Client: The target is a surface-adhesin E family protein from Spirabiliibacterium. Its sequence is: MKKWIIFCLGMCSLSTWANQWHYIADTLTGDKIYINLQRSRVLTDRVWVKVNFKKPRNDLGEQKGITHLMMEYQYSCDDWTIANRQTLIYGKHNKKIGQETNKKPQAQPMPDTAKDGILKTICRK

The starting nanobody, numbered sequentially rather than by an antibody scheme, is: QVQLVESGGGLVQAGGSLRLSCAASGSVLDWSNMGWYRQAPGKQRELVAAISVDQPIPYADSVKGRFTLSRDNAKNTVYLQMNSLKPEDTAVYYCNVDFLGDYWGQGTQVTVSS

Computed backbone of the complex, before any changes:
């Protein structure tokens, strides 16, 4: 066991850490929420979140056929605040079909909502 | 692109009442939590009251028993009835839809004079 594992580190670690989306919760409609902690090493107050919808959405604004969202949040564990900085909107075949880029006010999330769960995940290290 | 429009703020004497309204555009109500935050000068925006799609969200302790939140799904509108107002309730009140994309209204000023 001890003298062999040394060799594996050079090949495995980068791909595993750089590209992993970690499941954290379902929405009320059964959509899957994922977090990517790798991006937050550079900006310690930022995190990316992905939502994969169970069914394509036509009811979230102007864009139709939305299959998933990627969102960048700015957060503070000390203040327990979180705000959306941007949302990338995707349709079928992973095609980007829209983007919303606004800095929203930081506020404490409503209890037991998805944003509250994101903070609980990030701030519990 | 959800738009939120608040109304009903104003100046009122302590002990008085106001009713805030928040009308949402778009078809957001069936999967989103809606609620009211307030922000006094120099303070963080704080949650006052919210309605979940499936579960009640408790009122802030400072307003419990005085404020009542209600929802009209046919009009995509949330109301905040504020009774027994106190000077410490003075703030800008913001409507929020707490979906992952965050939508905020422009705010409505509530001022409670002694």
């Amino acid at each position: 066991m001890k003298k062999w594992i040394i060799f594996c580190l050079g090949m495995c670690s980068l791909s595993t850490w750089a590209n992993q989306w970690h499941y954290i919760a379902d929405t009320l409609t059964g959509d899957k929420i994922y977090i990517n902690l790798q991006r937050s090493r550079v900006l310690t107050d930022r995190v990316w979140v992905k939502v994969n919808f169970k069914k394509p959405r036509n009811d979230l604004g102007e864009q139709k056929g939305i299959t998933h969202l990627m969102m960048e949040y700015q957060y503070s564990c000390d203040d327990w605040t979180i705000a959306n900085r941007q949302t990338l909107i995707y349709g079928k075949h992973n095609k980007k079909i829209g983007q919303e880029t606004n800095k929203k006010p930081q506020a404490q999330p409503m209890p037991d909502t998805a944003k509250d769960g994101i903070l609980k995940t990030i701030c519990r290290k | 692109q959800v738009q939120l429009v608040e109304s009903g703020g104003g100046l009122v004497q302590a002990g008085g009442s106001l009713r805030l309204s928040c009308a949402a555009s778009g078809s957001v109500l069936d999967w989103s939590n809606m609620g009211w935050y307030r922000q006094a000068p120099g303070k963080q925006r704080e949650l006052v009251a919210a309605i979940s799609v499936d579960q009640p969200i408790p009122y802030a302790d400072s307003v419990k028993g005085r404020f009542t939140l209600s929802r009209d799904n046919a009009k995509n509108t949330v109301y905040l009835q504020m009774n027994s107002l106190k000077p410490e309730d003075t703030a800008v009140y913001y409507c929020n839809v707490d979906f992952l994309g965050d939508y905020w209204g422009q705010g409505t000023q509530v001022t409670v004079s002694s």

What is the site like?

Consultant: It combines hydrophobic strand residues such as V51 and M71, a loop running from K104 through M110 to T113, and the helix residue K115. All structures and outcomes here are computed predictions, untested by experiment.

Client: The first mutant changes A to M at position 50 in CDR2 and D to Q at position 98 in CDR3. Both original residues touch target M110, and D98 also bonds with T113 and K115. Is this neutral for binding?

Consultant: No, it is predicted to be highly detrimental, and no reliable complex emerges. Glutamine cannot keep the salt bridge to target K115, and methionine may crowd M110. The starting design remains our reference.

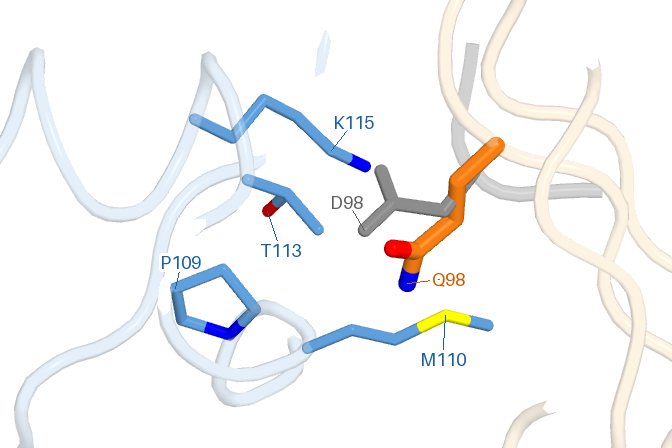
D to Q at position 98, overlaid on the earlier pose near target M110, T113 and K115, with the old side chain gray, the new orange and target residues blue. Throughout, dashed lines are the polar contacts of just the one model drawn; the text follows the consensus of the predictions, so the two can differ.

Client: Take W to Y at position 31 in CDR1 and L to I at position 100 in CDR3. W31 has no steady contact, while L100 meets target V51, M71 and Y73. Is the pair affinity-enhancing or affinity-reducing?

Consultant: It is expected to be strongly enhancing, and becomes the reference. I100 rests on target F53 and L60, while binder F99 gains I33 and V51. CDR3 may fit the hydrophobic surface better, though neither change can be credited alone.

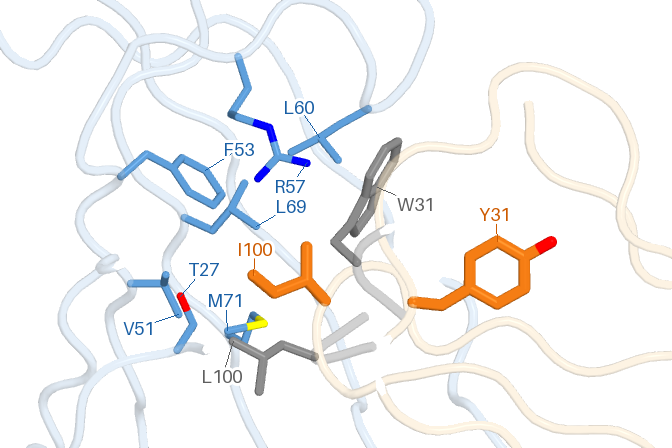
L to I at position 100 and W to Y at position 31, with target V51, F53 and L60.

Client: Predict the effect of L to W at position 29 with F to L at position 99. L29 has no stable partner; F99 nestles among target I33, V49, V51, M71, Y73 and A114.

Consultant: Complex formation is predicted to be strongly disfavoured. Neither new residue keeps a steady contact, so leucine probably cannot fill the space the ring occupies.

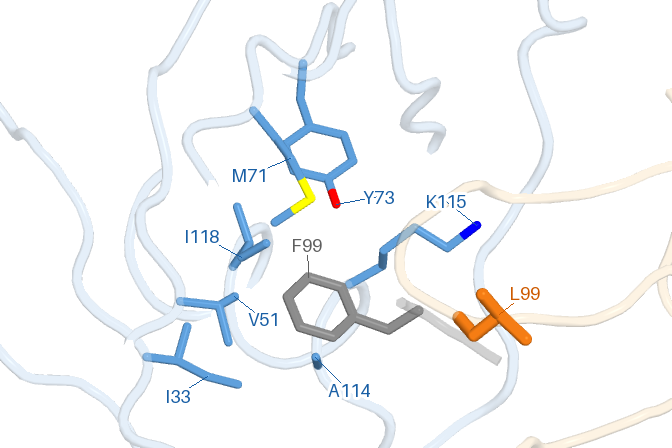
F to L at position 99, with target I33, V51, M71 and Y73.

Client: Suppose we change L to S at position 29, N to T at position 33 and Q to G at position 55. N33 touches target T113, and Q55 touches D112. Would the binder hold more firmly?

Consultant: No, less firmly, by prediction. T33 keeps target T113 and adds M110, but G55 loses D112 and binder D54 leaves L28. Those CDR2 losses may outweigh the gain.

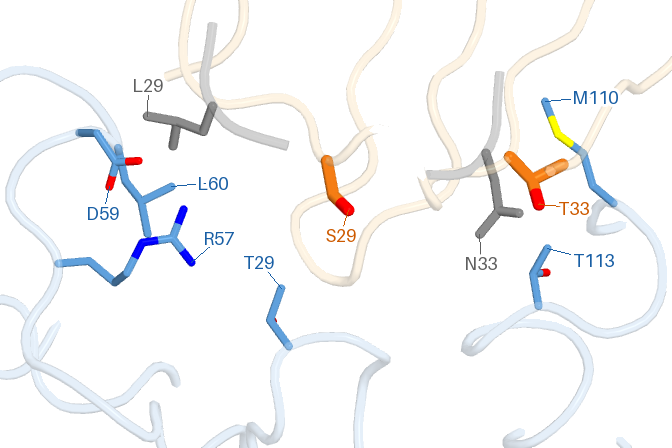
N to T at position 33 and L to S at position 29, with target D59, M110 and T113.

Client: Could L to M at position 29, D to N at position 30 and N to T at position 33 boost binding? Of these CDR1 residues, only N33 has a steady partner, target T113.

Consultant: No, predicted binding falls. T33 again adds target M110 and binder D54 again loses L28, while M29 and N30 stay unengaged. The contacts do not clearly explain the decline.

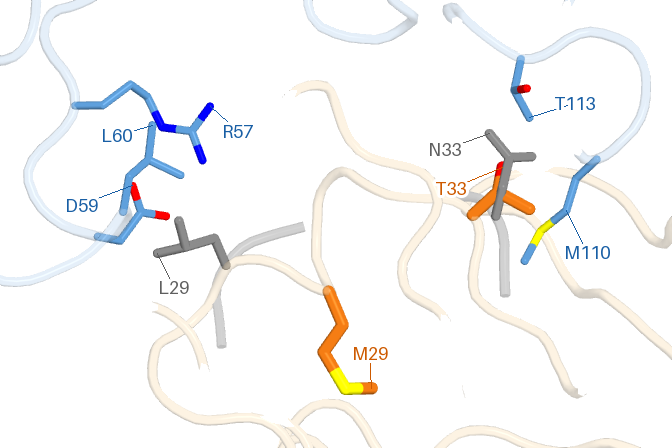
N to T at position 33 and L to M at position 29, with target D59, M110 and T113.

Client: Next is F to M at position 99 with I to M at position 100, replacing the ring in the hydrophobic pocket and the side chain on target F53 and L60. Will this mutant bind worse?

Consultant: Yes, far worse, as modelled. M100 takes over target V51 and M71, while M99 only grazes K115. Flexible methionines seem a poor substitute for the ring and the branched chain together.

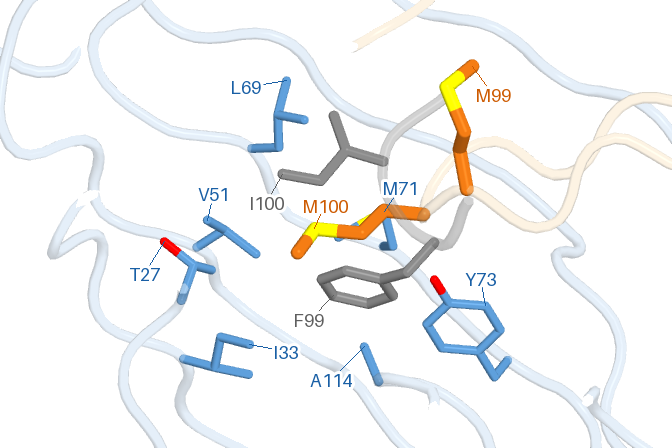
I to M at position 100 and F to M at position 99, with target V51, M71 and Y73.

Client: Consider L to R at position 29, F to Y at position 99 and D to S at position 102. F99 fills the pocket; D102 lies against target K104 and pairs with K115. Is that neutral?

Consultant: No, the prediction is severely detrimental. R29 pairs with target D59 but sits near the like-charged R57, Y99 leaves the pocket, and S102 offers K115 only a hydrogen bond. Lost charge pairing may contribute.

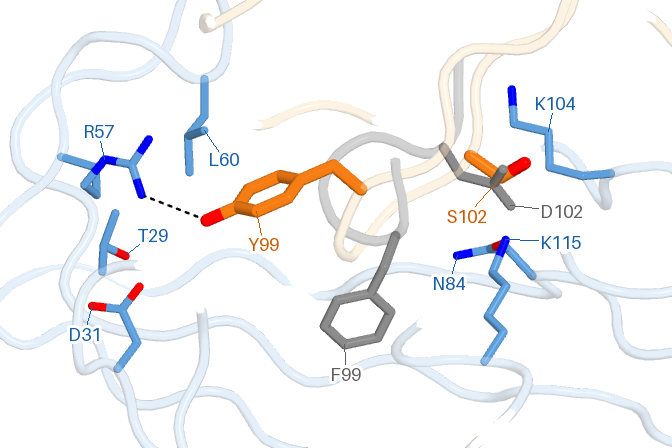
F to Y at position 99 and D to S at position 102, with target R57, K104 and K115.

Client: What about L to M at position 29, D to S at position 102 and Y to W at position 103? D102 pairs with target K115, and Y103 skims L60. Enhancing or reducing?

Consultant: Expected to be sharply reducing. W103 settles on target L60, but the K115 salt bridge becomes a hydrogen bond, and binder F99 loses I33, V51 and M71. Both mutants with S102 fare badly, suggesting the charge matters, although neither isolates it.

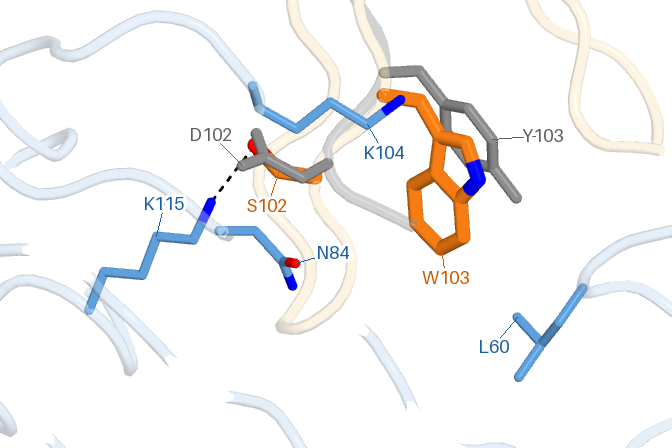
D to S at position 102 and Y to W at position 103, with target L60, K104 and K115.

Client: Predict the outcome of S to R at position 32 and G to R at position 35. S32 has no lasting contact, and G35 just brushes target M110.

Consultant: Complex formation is predicted to be heavily disfavoured, with no dependable pose to inspect. Perhaps arginine is too bulky for the space beside target M110.

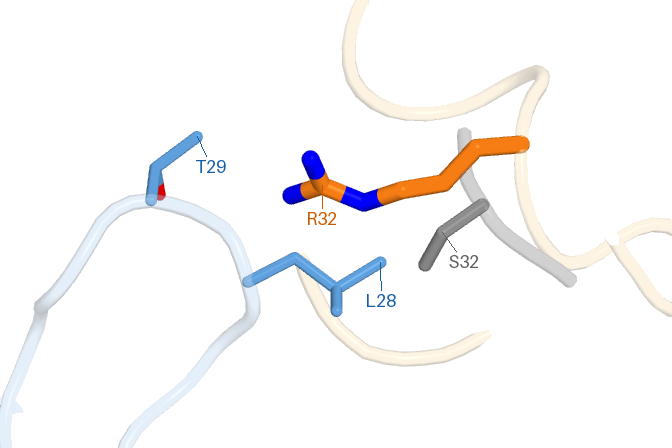
S to R at position 32, overlaid on the earlier pose near target L28 and T29.

Client: With L to S at position 29 and I to T at position 57, would the grip be firmer? L29 is unengaged, and I57 in CDR2 leans on target P111.

Consultant: No, the predicted grip is about as firm as before, so the reference stays. T57 loses target P111, while binder S27 picks up D59. The P111 contact appears dispensable here.

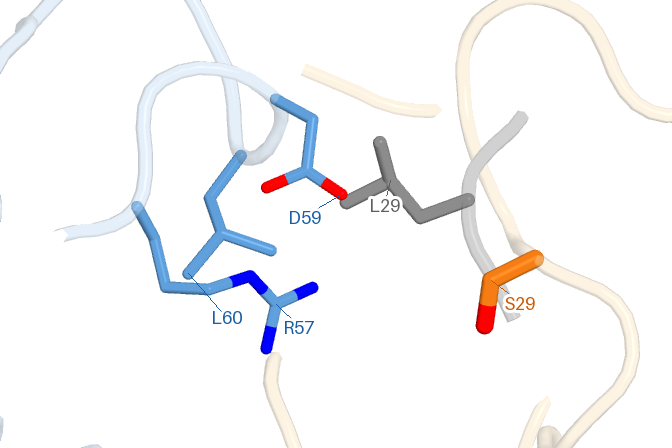
L to S at position 29, with target R57, D59 and L60.

Client: Could D to V at position 30, S to M at position 32 and F to L at position 99 boost affinity? Only F99, in its pocket, has steady contacts.

Consultant: No, computed binding drops steeply, and no trustworthy pose emerges. Leucine at 99 again accompanies a large loss, though the CDR1 changes may contribute.

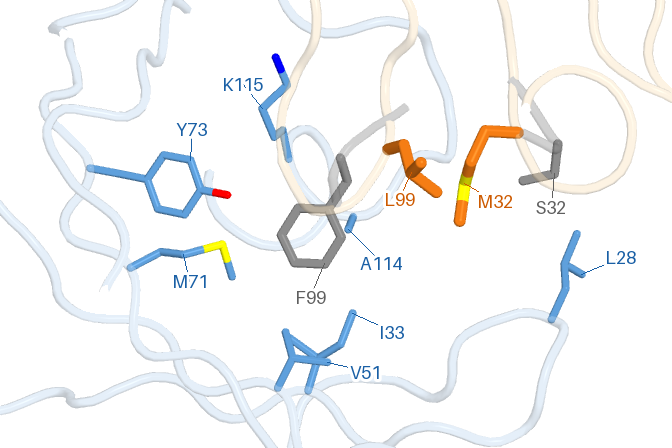
F to L at position 99 and S to M at position 32, with target L28, V51, M71 and Y73.

Client: Is a mutant with D to F at position 30 and N to S at position 33 going to bind worse? D30 has no regular partner, and N33 sits on target T113.

Consultant: Yes, much worse in the prediction. The binder shifts, F30 finds no steady partner, and S33 scarcely reaches target M110 and T113. Serine may be too small to support that loop.

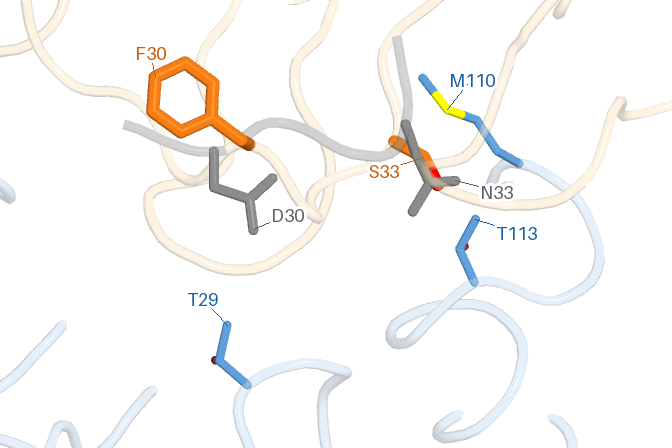
N to S at position 33 and D to F at position 30, with target T29, M110 and T113.

Client: Now take F to I at position 99, I to S at position 100 and Y to F at position 103. F99 occupies the pocket, I100 meets target F53 and L60, and Y103 grazes L60. Is this neutral?

Consultant: No, it is predicted to be very detrimental, leaving the binder's placement uncertain. Losing the ring at 99 and making 100 small and polar probably removes too much hydrophobic surface.

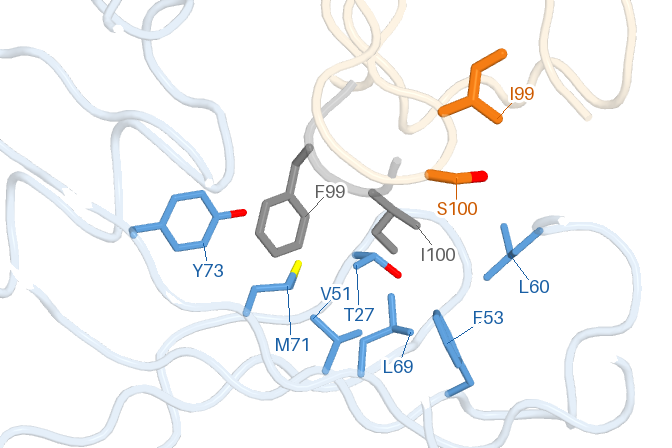
F to I at position 99 and I to S at position 100, overlaid on the earlier pose near target V51, F53 and M71.

Client: Consider L to Y at position 29, I to N at position 57 and F to Y at position 99. I57 touches target P111, and F99 holds the pocket. Enhancing or reducing?

Consultant: Expected to be neither, so the reference stands. N57 loses target P111, Y29 skims D59 and Y99 only brushes T29. New contacts from binder Y37 to target M110 and binder D30 to target L28 may compensate. A pocket-bound F99 is apparently not essential in every context.

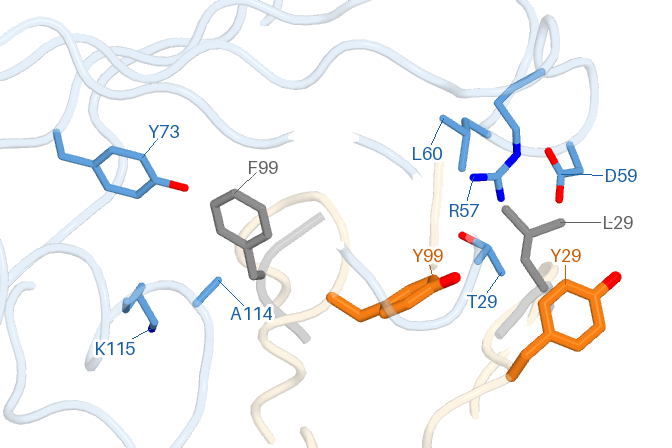
F to Y at position 99 and L to Y at position 29, with target T29, D59 and Y73.

Client: Predict the result of N to G at position 33 and G to I at position 35. N33 contacts target T113, and G35 lightly meets M110.

Consultant: Complex formation is predicted to be greatly disfavoured, without a convincing pose. Glycine may withdraw support from target T113 while isoleucine crowds M110.

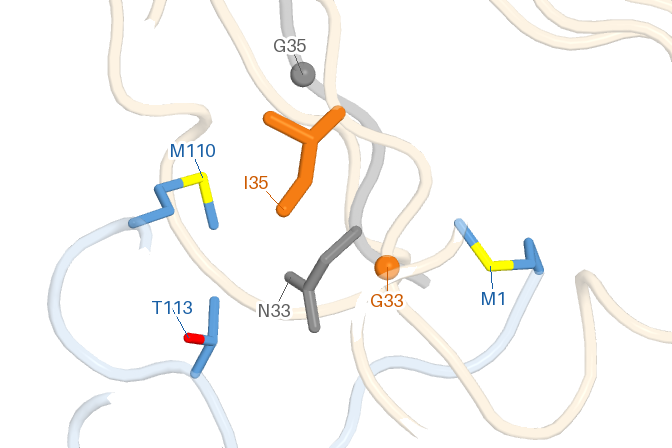
N to G at position 33 and G to I at position 35, with target M110 and T113.

Client: Would V to I at position 28, N to T at position 33 and G to I at position 101 give a firmer hold? V28 is unengaged, N33 meets target T113, and G101 grazes K104.

Consultant: Yes, a firmer hold is predicted, and this becomes the reference. I28 reaches target D59, I101 rests on L69, and binder T33 and Y37 engage M110, although F99 loses I33 and V51. Since T33 also appears in two poorer mutants, the new isoleucines may make the difference, but no change is isolated.

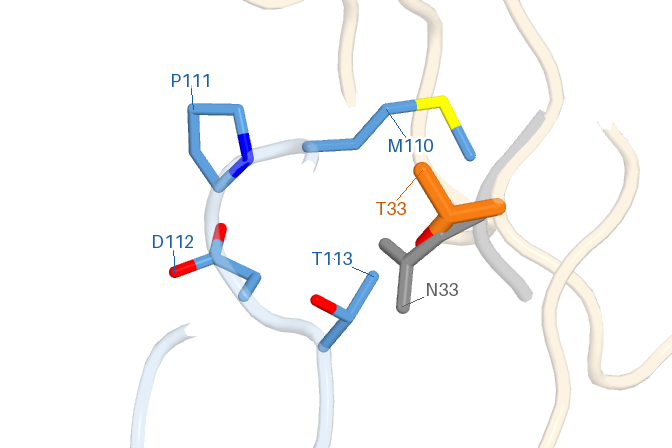
N to T at position 33, with target M110, P111, D112 and T113.

Client: Could G to L at position 35, D to Y at position 98 and I to W at position 100 boost binding? G35 skims target M110, D98 meets T113 and pairs with K115, and I100 now covers T27, V51 and F53.

Consultant: No, modelled binding is greatly reduced. L35 meets target M110, Y98 hydrogen-bonds to T113 and K115, and W100 spreads across the hydrophobic patch. Yet the pose shifts and position 98 loses its salt bridge, so the added bulk probably distorts the fit.

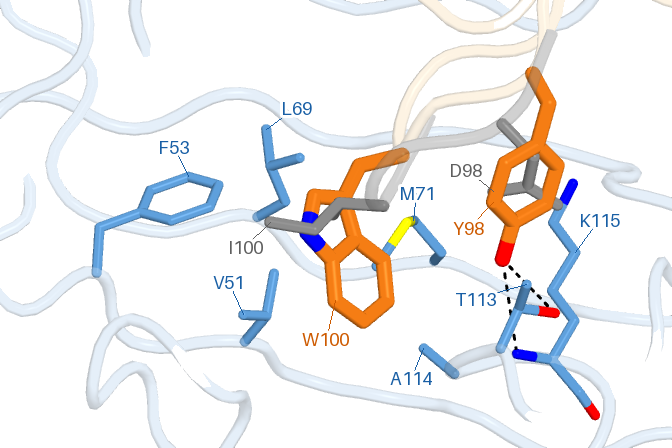
I to W at position 100 and D to Y at position 98, with target V51, F53, T113 and K115.

Client: Will Y to V at position 31 with I to P at position 57 bind worse? In this reference, Y31 lies on target T29 and I57 on P111.

Consultant: Yes, it is predicted to be worse. V31 keeps target T29 and binder P58 takes over P111, but binder I28 loses D59, I100 loses F53 and D102 loses its salt bridge to K104. The changes seem to unsettle contacts at a distance.

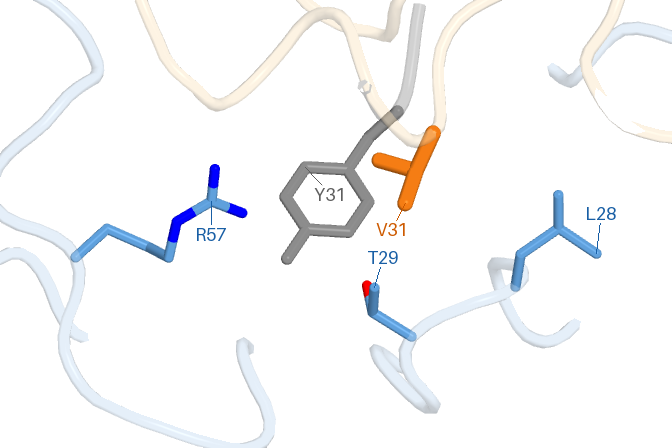
Y to V at position 31, with target L28, T29 and R57.

Client: Which design comes out best overall?

Consultant: The one carrying I28, Y31, T33, I100 and I101, predicted to bind far better than the start, with a confidently modelled interface. Its sequence is: QVQLVESGGGLVQAGGSLRLSCAASGSILDYSTMGWYRQAPGKQRELVAAISVDQPIPYADSVKGRFTLSRDNAKNTVYLQMNSLKPEDTAVYYCNVDFIIDYWGQGTQVTVSS

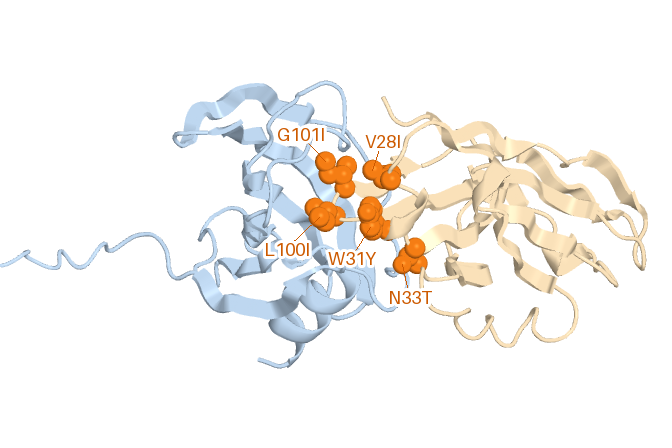
The whole final complex, with the target pale blue, the binder pale orange and side chains that differ from the start as orange spheres.

Client: So what does this target want from a binder?

Consultant: The predictions favour a hydrophobic CDR3 tip flanked by acids. That means an aromatic ring at 99, isoleucine at 100 against target T27, V51 and F53, and isoleucine at 101 against L69. Binder D98 and D102 pair with target K115, and D102 also with K104.

They also favour surrounding target M110 with binder T33, Y37, L47, A50 and N96, keeping glycine at 35, while binder R45 and W104 cover target P105. At the edge, binder I28 and Y31 meet target D59 and T29, and positions 29 and 57 tolerate some variation.

Because the changes come in groups, the cautions are inferences: avoid bulk at 35 and 50, neutral residues at 98 or 102, non-aromatic residues at 99, and very small ones at 33.